A nanobody against S-adenosylmethionine decarboxylase

The starting design is a nanobody (VHH) that lies across a largely helical surface of S-adenosylmethionine decarboxylase from Candidatus Saccharibacteria, held mainly by CDR2 and the framework. All structures and changes in binding described here are computed, not measured.

Target: MQMEQVQALIFTIRQADTTRLDDLAYAEKTVHTLAELAGLHALESVSHQFSPQGVSVSLLLAESHATIHTWPESRGAYLSIATCRPLSEDTIETLRQAIADAFYTNTITIESAIL

Starting design: QVQLQESGGGLVQAGGSLRLSCAASAALSDGSGMGWYRQAPGKERAAAAAAFGGGSGHAADSVKGRFTISRDNAKNTVYLQMNSLKPEDTAVYYCAAGEPGRSGWDYWGQGTQVTVSS

Predicted structure:
Amino acid sequence: MQMEQVQALIFTIRQADTTRLDDLAYAEKTVHTLAELAGLHALESVSHQFSPQGVSVSLLLAESHATIHTWPESRGAYLSIATCRPLSEDTIETLRQAIADAFYTNTITIESAIL
Amino acid sequence: QVQLQESGGGLVQAGGSLRLSCAASAALSDGSGMGWYRQAPGKERAAAAAAFGGGSGHAADSVKGRFTISRDNAKNTVYLQMNSLKPEDTAVYYCAAGEPGRSGWDYWGQGTQVTVSS
Repeated sequence: MQMEQVQALIFTIRQADTTRLDDLAYAEKTVHTLAELAGLHALESVSHQFSPQGVSVSLLLAESHATIHTWPESRGAYLSIATCRPLSEDTIETLRQAIADAFYTNTITIESAIL
Repeated sequence: QVQLQESGGGLVQAGGSLRLSCAASAALSDGSGMGWYRQAPGKERAAAAAAFGGGSGHAADSVKGRFTISRDNAKNTVYLQMNSLKPEDTAVYYCAAGEPGRSGWDYWGQGTQVTVSS
């Protein structure tokens, strides 16, 4: 009956490897694994490969969702996570480092809000 | 078709260490992810550690600072070093690897039991 507290996180990814950003299967596997590293349980996903480039992945989690949207032409992406169980600062830093490795970049900014 | 085989599990006292190995039957593509998952009795399988694109591995919060994933590409082998083990680490540990795809990991090992006694 009562709504849960929700944390919204956005990782803005820049100067990333364009081959990774344009690889639908890689992006889907990466978002799935990041959610599980954060202790979130993935259920289903839908995804799309755009022409001429770019991918979108939406991952349904047990009580939330995670997405990635990429723009290889700008070497960038937005990765968002919403969760009913706010993540610790340590978990968020683990995700940032994993994202950095996954997309070959250290240019990542993070914005978060508790709703 | 890649087959994965885990080894190194067993019984260990709390505070102890184990090193799990996962041998792959062939080299995996550069786009592969590799990881270790565990399933405790009555629980869903959960990630313990994963590595991307040949980079450094990352551990889940529950084992951060205690578990380290590494790989030896010359031997097609992935390792999980487990230190400062606790009874709650008791689980079947699975090696996983995946090539690009929508369904997550394409290849899984049979699992190796790790039991941590108090």

Residues are numbered sequentially along each chain, and mutations always refer to the binder. In CDR2, F52 rests on the target's T30, T33 and A102, while H58 lies against its Q97 and A98 and hydrogen-bonds to its D101. Framework residues E44, D61 and K64 add hydrogen bonds to the target's H41, T91 and T94, respectively. Each variant is compared with the baseline, the best design so far.

1. G101V with D106Y leaves predicted binding unchanged. In CDR3, G101 only grazes the target's A25, and D106 has no stable partner. The variant cannot be placed reliably, so any role for the new side chains is unknown. Neither is kept.

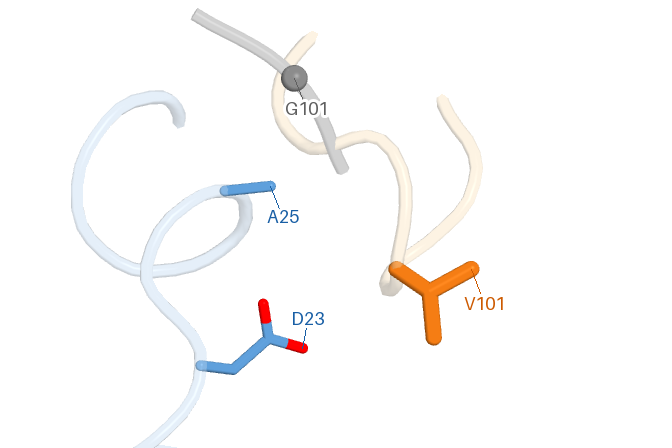
G101V near target D23 and A25, with the variant overlaid on the earlier pose; close-ups show old side chains in gray, new ones in orange and target residues in blue. Dashes in these pictures mark polar contacts in a single prediction; the description keeps to bonds found in a majority of the models.

2. H58Y weakens the modelled interaction. Histidine fits against the target's Q97 and A98 while hydrogen-bonding to its D101. Tyrosine is longer and may be unable to do both, though the variant's pose is too uncertain to tell.

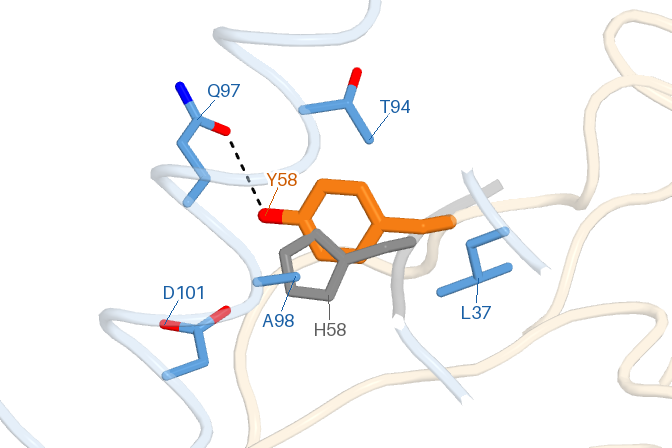
H58Y beside target L37, T94, Q97, A98 and D101.

3. With F52Y, predicted binding is reduced. The phenylalanine ring covers the target's T30, T33 and A102. No dependable pose emerges for tyrosine, but its added hydroxyl plausibly lacks room or a polar partner there.

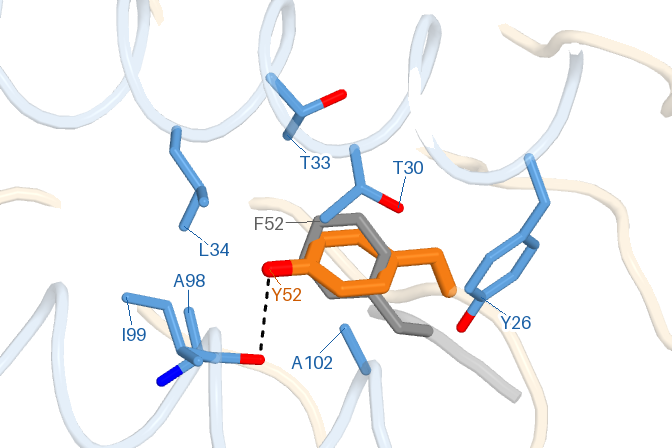
F52Y among target Y26, T30, T33, L34, A98, I99 and A102.

4. F52T with S56E also reduces predicted binding, and leaves the placement unresolved. Threonine probably covers less of the patch beneath F52, while glutamate brings a negative charge to a CDR2 position near the target's D101. Either could be responsible.

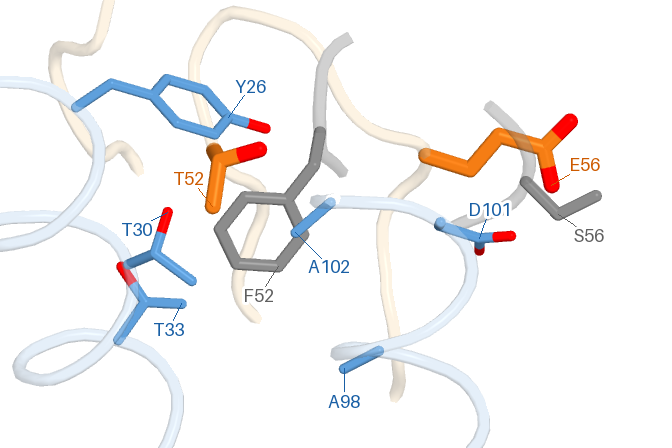
F52T and S56E with target Y26, T30, T33, A98, D101 and A102.

5. G98Y strengthens the modelled interaction. In CDR3, a glycine that just brushed the target's K29 gives way to a ring lying against that lysine and the target's Y26, probably burying more nonpolar surface. Nearby, binder Y37 gains a hydrogen bond to target T33, although the backbone of binder E99 loses its bond to K29. G98Y enters the baseline.

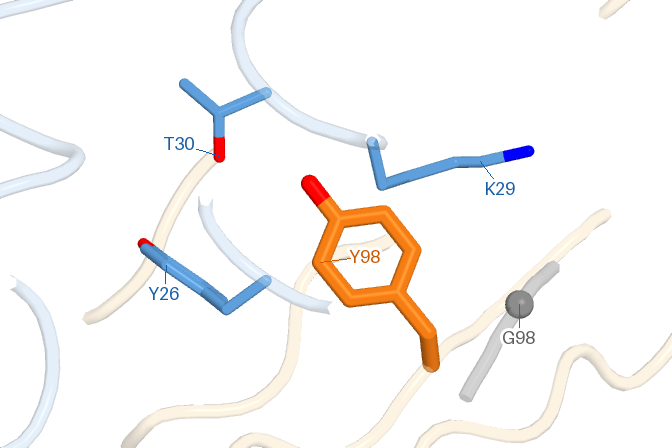
G98Y beside target Y26, K29 and T30.

6. Combining G55Q and R102F reduces predicted binding. In the baseline, G55 in CDR2 skims the target's D101, and R102 in CDR3 hydrogen-bonds to its Q49. A phenylalanine side chain cannot make that bond, but without a trustworthy pose the two mutations cannot be separated.

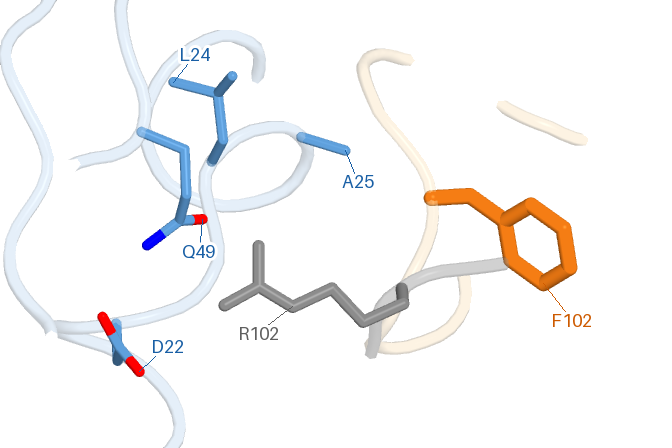
R102F near target D22, L24, A25 and Q49, with the variant overlaid on the earlier pose.

7. H58Y with Y98R makes the modelled interaction much weaker, and the pose uncertain. The pair replaces the histidine bonded to the target's D101 and the ring resting on its Y26 and K29. H58Y was already unfavorable alone, and arginine may add repulsion from that lysine.

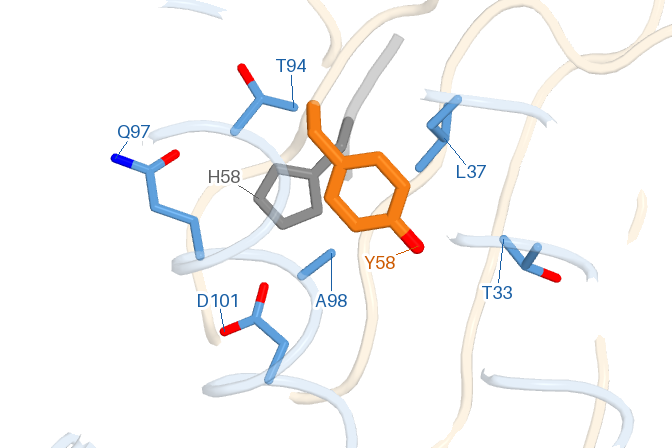
H58Y with target T33, L37, T94, Q97, A98 and D101.

8. Under G54S and D106L, predicted binding falls sharply. In this baseline, the backbone of G54 in CDR2 hydrogen-bonds to the target's Y104, and D106 forms a salt bridge with its K29. Leucine cannot pair with a charge, and serine may restrict the loop. Both are inferences, since no clear pose is found.

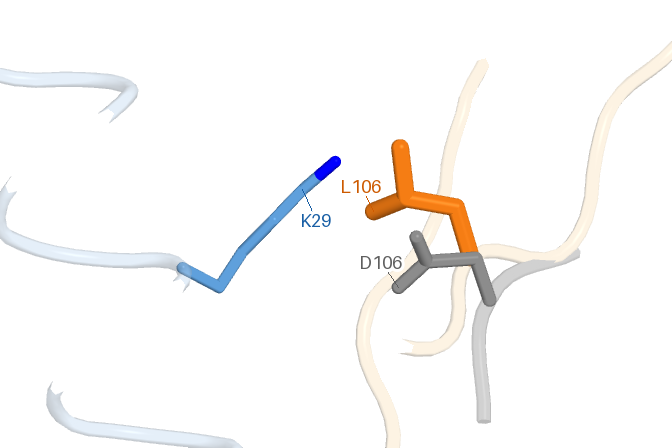
D106L beside target K29, with the variant overlaid on the earlier pose.

9. G53T with G55Q weakens the modelled interaction. Both CDR2 glycines lie lightly against the target's D101, and G53 also approaches its Y104. The variant's position is poorly defined; side chains here may crowd the target or disfavor a turn that glycine allows.

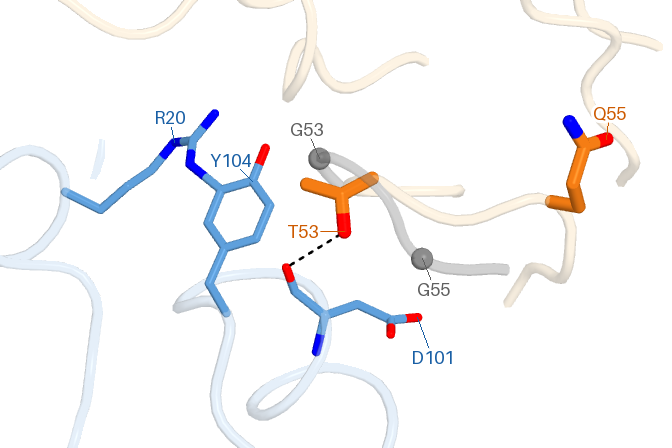
G53T and G55Q near target R20, D101 and Y104.

10. G31D and S56R together improve predicted binding greatly. Both positions previously made only glancing contact. In CDR1, D31 now forms a salt bridge with the target's R20 and hydrogen-bonds to its Y104. In CDR2, R56 pairs with the target's D101 and lies along its Q97, bonding to that residue's backbone, while binder H58 gives up its bond to D101. Matching opposite charges probably explains the gain, though neither mutation is tested alone. Both join the baseline.

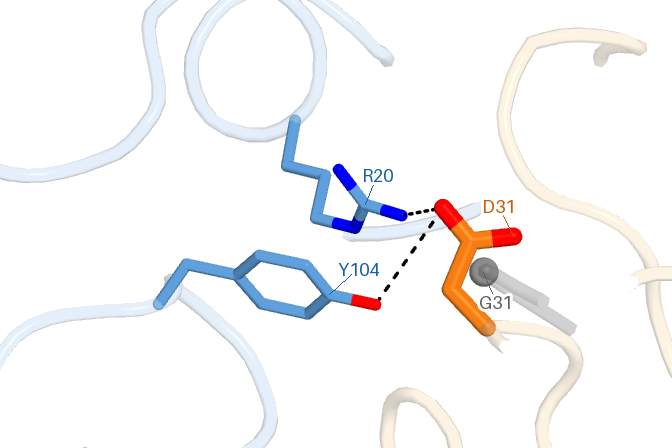
G31D beside target R20 and Y104.

11. A50R with R56T strongly reduces predicted binding, with no credible placement. Threonine cannot reproduce the salt bridge from R56 to the target's D101. Arginine at CDR2 position 50 also puts a bulky charge where alanine sat close to the target's T33 and L37, which may be a second cost.

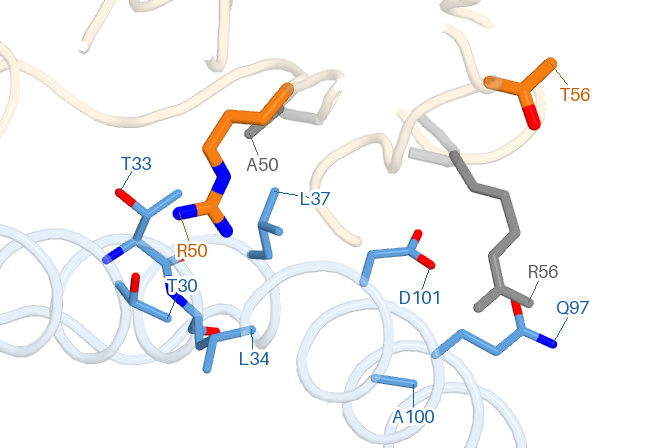
A50R and R56T with target T30, T33, L34, L37, Q97, A100 and D101, the variant overlaid on the earlier pose.

12. With F52T and D106Q, the modelled interaction gets far weaker. F52 by now fills a broad patch lined by the target's T30, T33, L34, L37, A98, D101 and A102. The variant has no settled pose, but threonine is presumably too small, and neutral glutamine cannot keep the salt bridge to the target's K29.

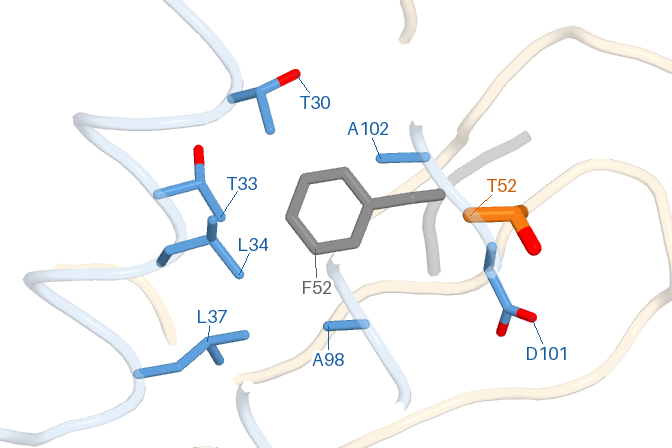
F52T with target T30, T33, L34, L37, A98, D101 and A102, the variant overlaid on the earlier pose.

13. S32A with G104S improves predicted binding. Position 32 in CDR1 has no lasting target contact before or after, and position 104 in CDR3 loses only a faint touch on the target's A25. The contacts do not explain the gain, though an effect on loop shape is possible. Both mutations are carried forward.

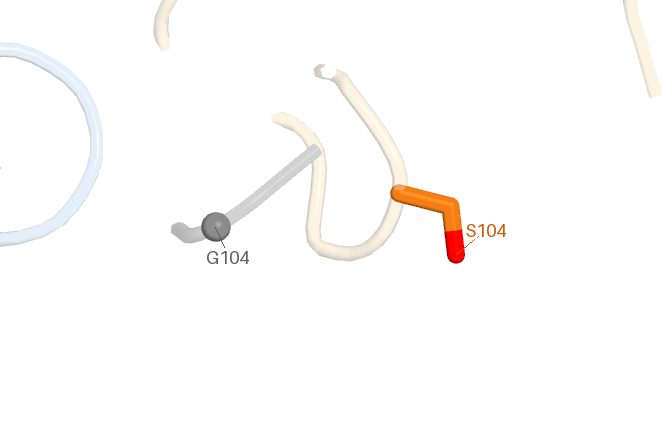
G104S, with the old binder overlaid on the new pose and no target residue close enough to be drawn.

14. M34V with G54R reduces predicted binding. Position 34 in CDR1 stays clear of the target, and the new arginine merely grazes the target's Y104. Binder H58 regains its bond to target D101, but G53 loses its backbone bond to Y104, and R56 its bond to the backbone of target Q97. These shifts in CDR2 may contribute.

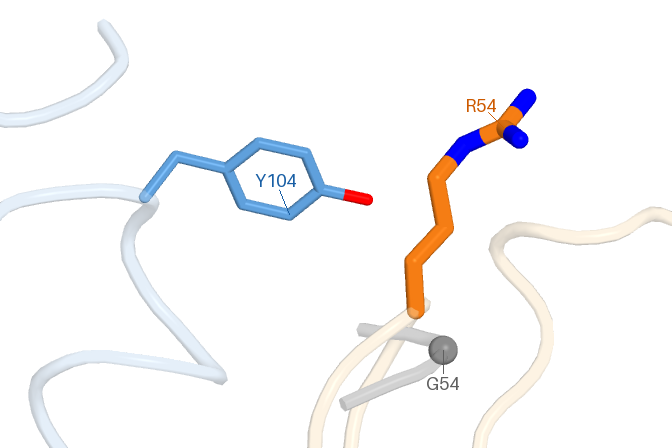
G54R near target Y104.

15. G33A with G54R leaves predicted binding essentially unchanged. Position 33 in CDR1 has no steady contact, and R54 again only skims the target's Y104. Binder G53 loses its bond to that tyrosine, while H58, K64 and Y98 gain hydrogen bonds elsewhere, perhaps in compensation. G54R thus does not always lower predicted binding, and the previous decline cannot be assigned to it alone. The baseline stands.

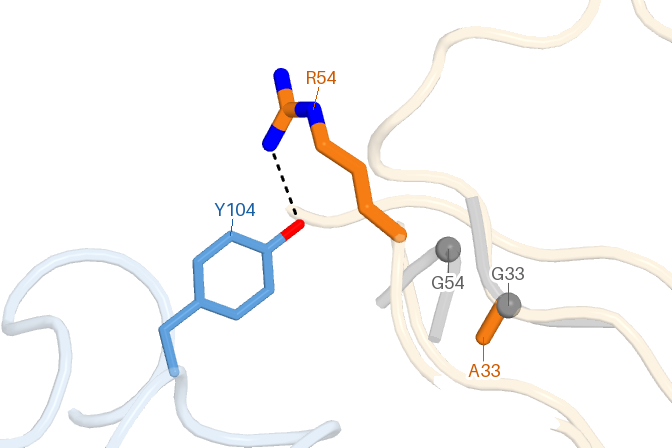
G54R and G33A, with target Y104.

16. For F52Q with P100S, the modelled interaction is much weaker and the pose indeterminate. Glutamine puts a polar amide into the largely nonpolar patch that F52 fills. Serine replaces a CDR3 proline that rests on the target's R20 and Y26 and may stiffen the loop. Either change could matter.

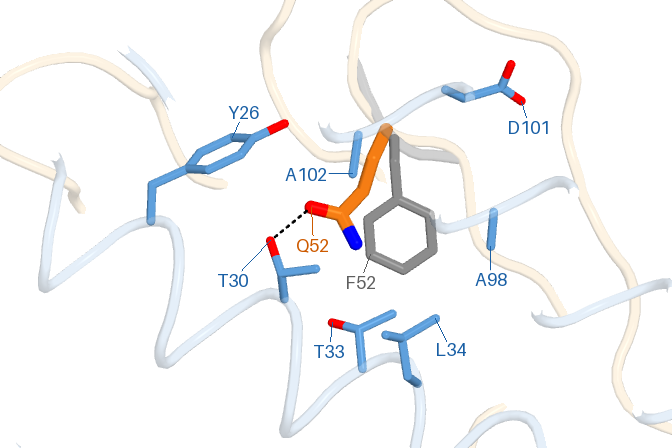
F52Q among target Y26, T30, T33, L34, A98, D101 and A102.

17. D31V with F52Y lowers predicted binding steeply. Valine can supply neither the salt bridge to the target's R20 nor the side-chain hydrogen bond to its Y104, and F52Y was unfavorable by itself. The costs may add, although the variant is not placed with any certainty.

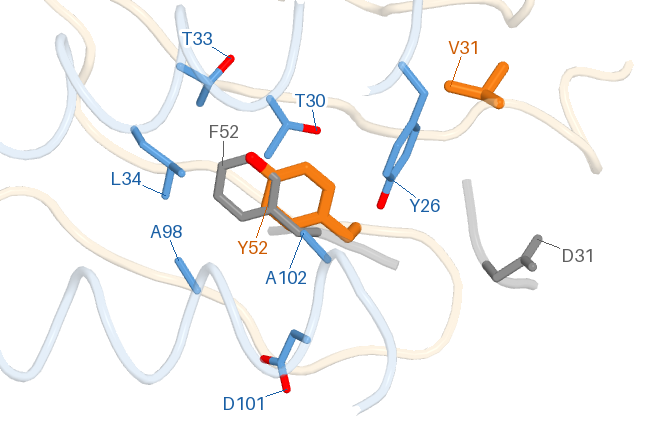
F52Y and D31V with target Y26, T30, T33, L34, A98, D101 and A102.

The best design is variant 13, carrying G31D, S32A, S56R, G98Y and G104S. Its predicted binding is far stronger than that of the start, and its interface is modelled with moderate confidence.

Final design: QVQLQESGGGLVQAGGSLRLSCAASAALSDDAGMGWYRQAPGKERAAAAAAFGGGRGHAADSVKGRFTISRDNAKNTVYLQMNSLKPEDTAVYYCAAYEPGRSSWDYWGQGTQVTVSS

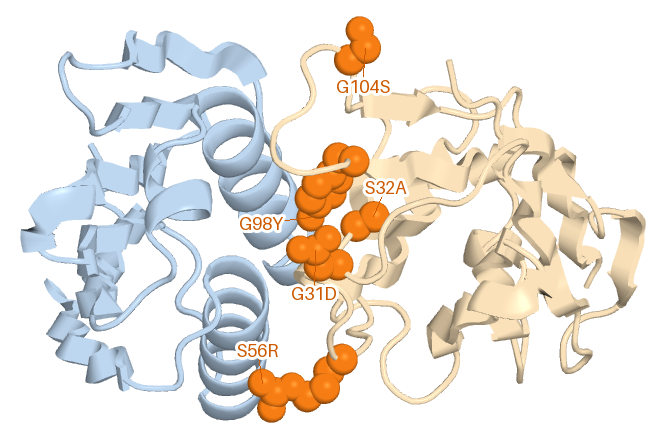
The final complex, with the target in pale blue, the binder in pale orange and side chains that differ from the start as orange spheres.

Against this target, the predictions favor a nonpolar center surrounded by complementary charges. Phenylalanine at binder position 52 fills the space between the target's helices, and tyrosine at 98 covers the target's Y26 and K29. Around them, binder D31 pairs with target R20, R56 with target D101, and D106 with target K29, although these charges were only varied alongside other mutations. H58 and P100 add close packing, and framework residues Y37, D61 and K64 contribute hydrogen bonds.

The predictions disfavor smaller or more polar residues at binder position 52, even tyrosine, as well as tyrosine at 58. With less certainty, they also argue against removing the paired charges, placing a bulky charge at 50, or replacing the CDR2 glycines at 53 and 55.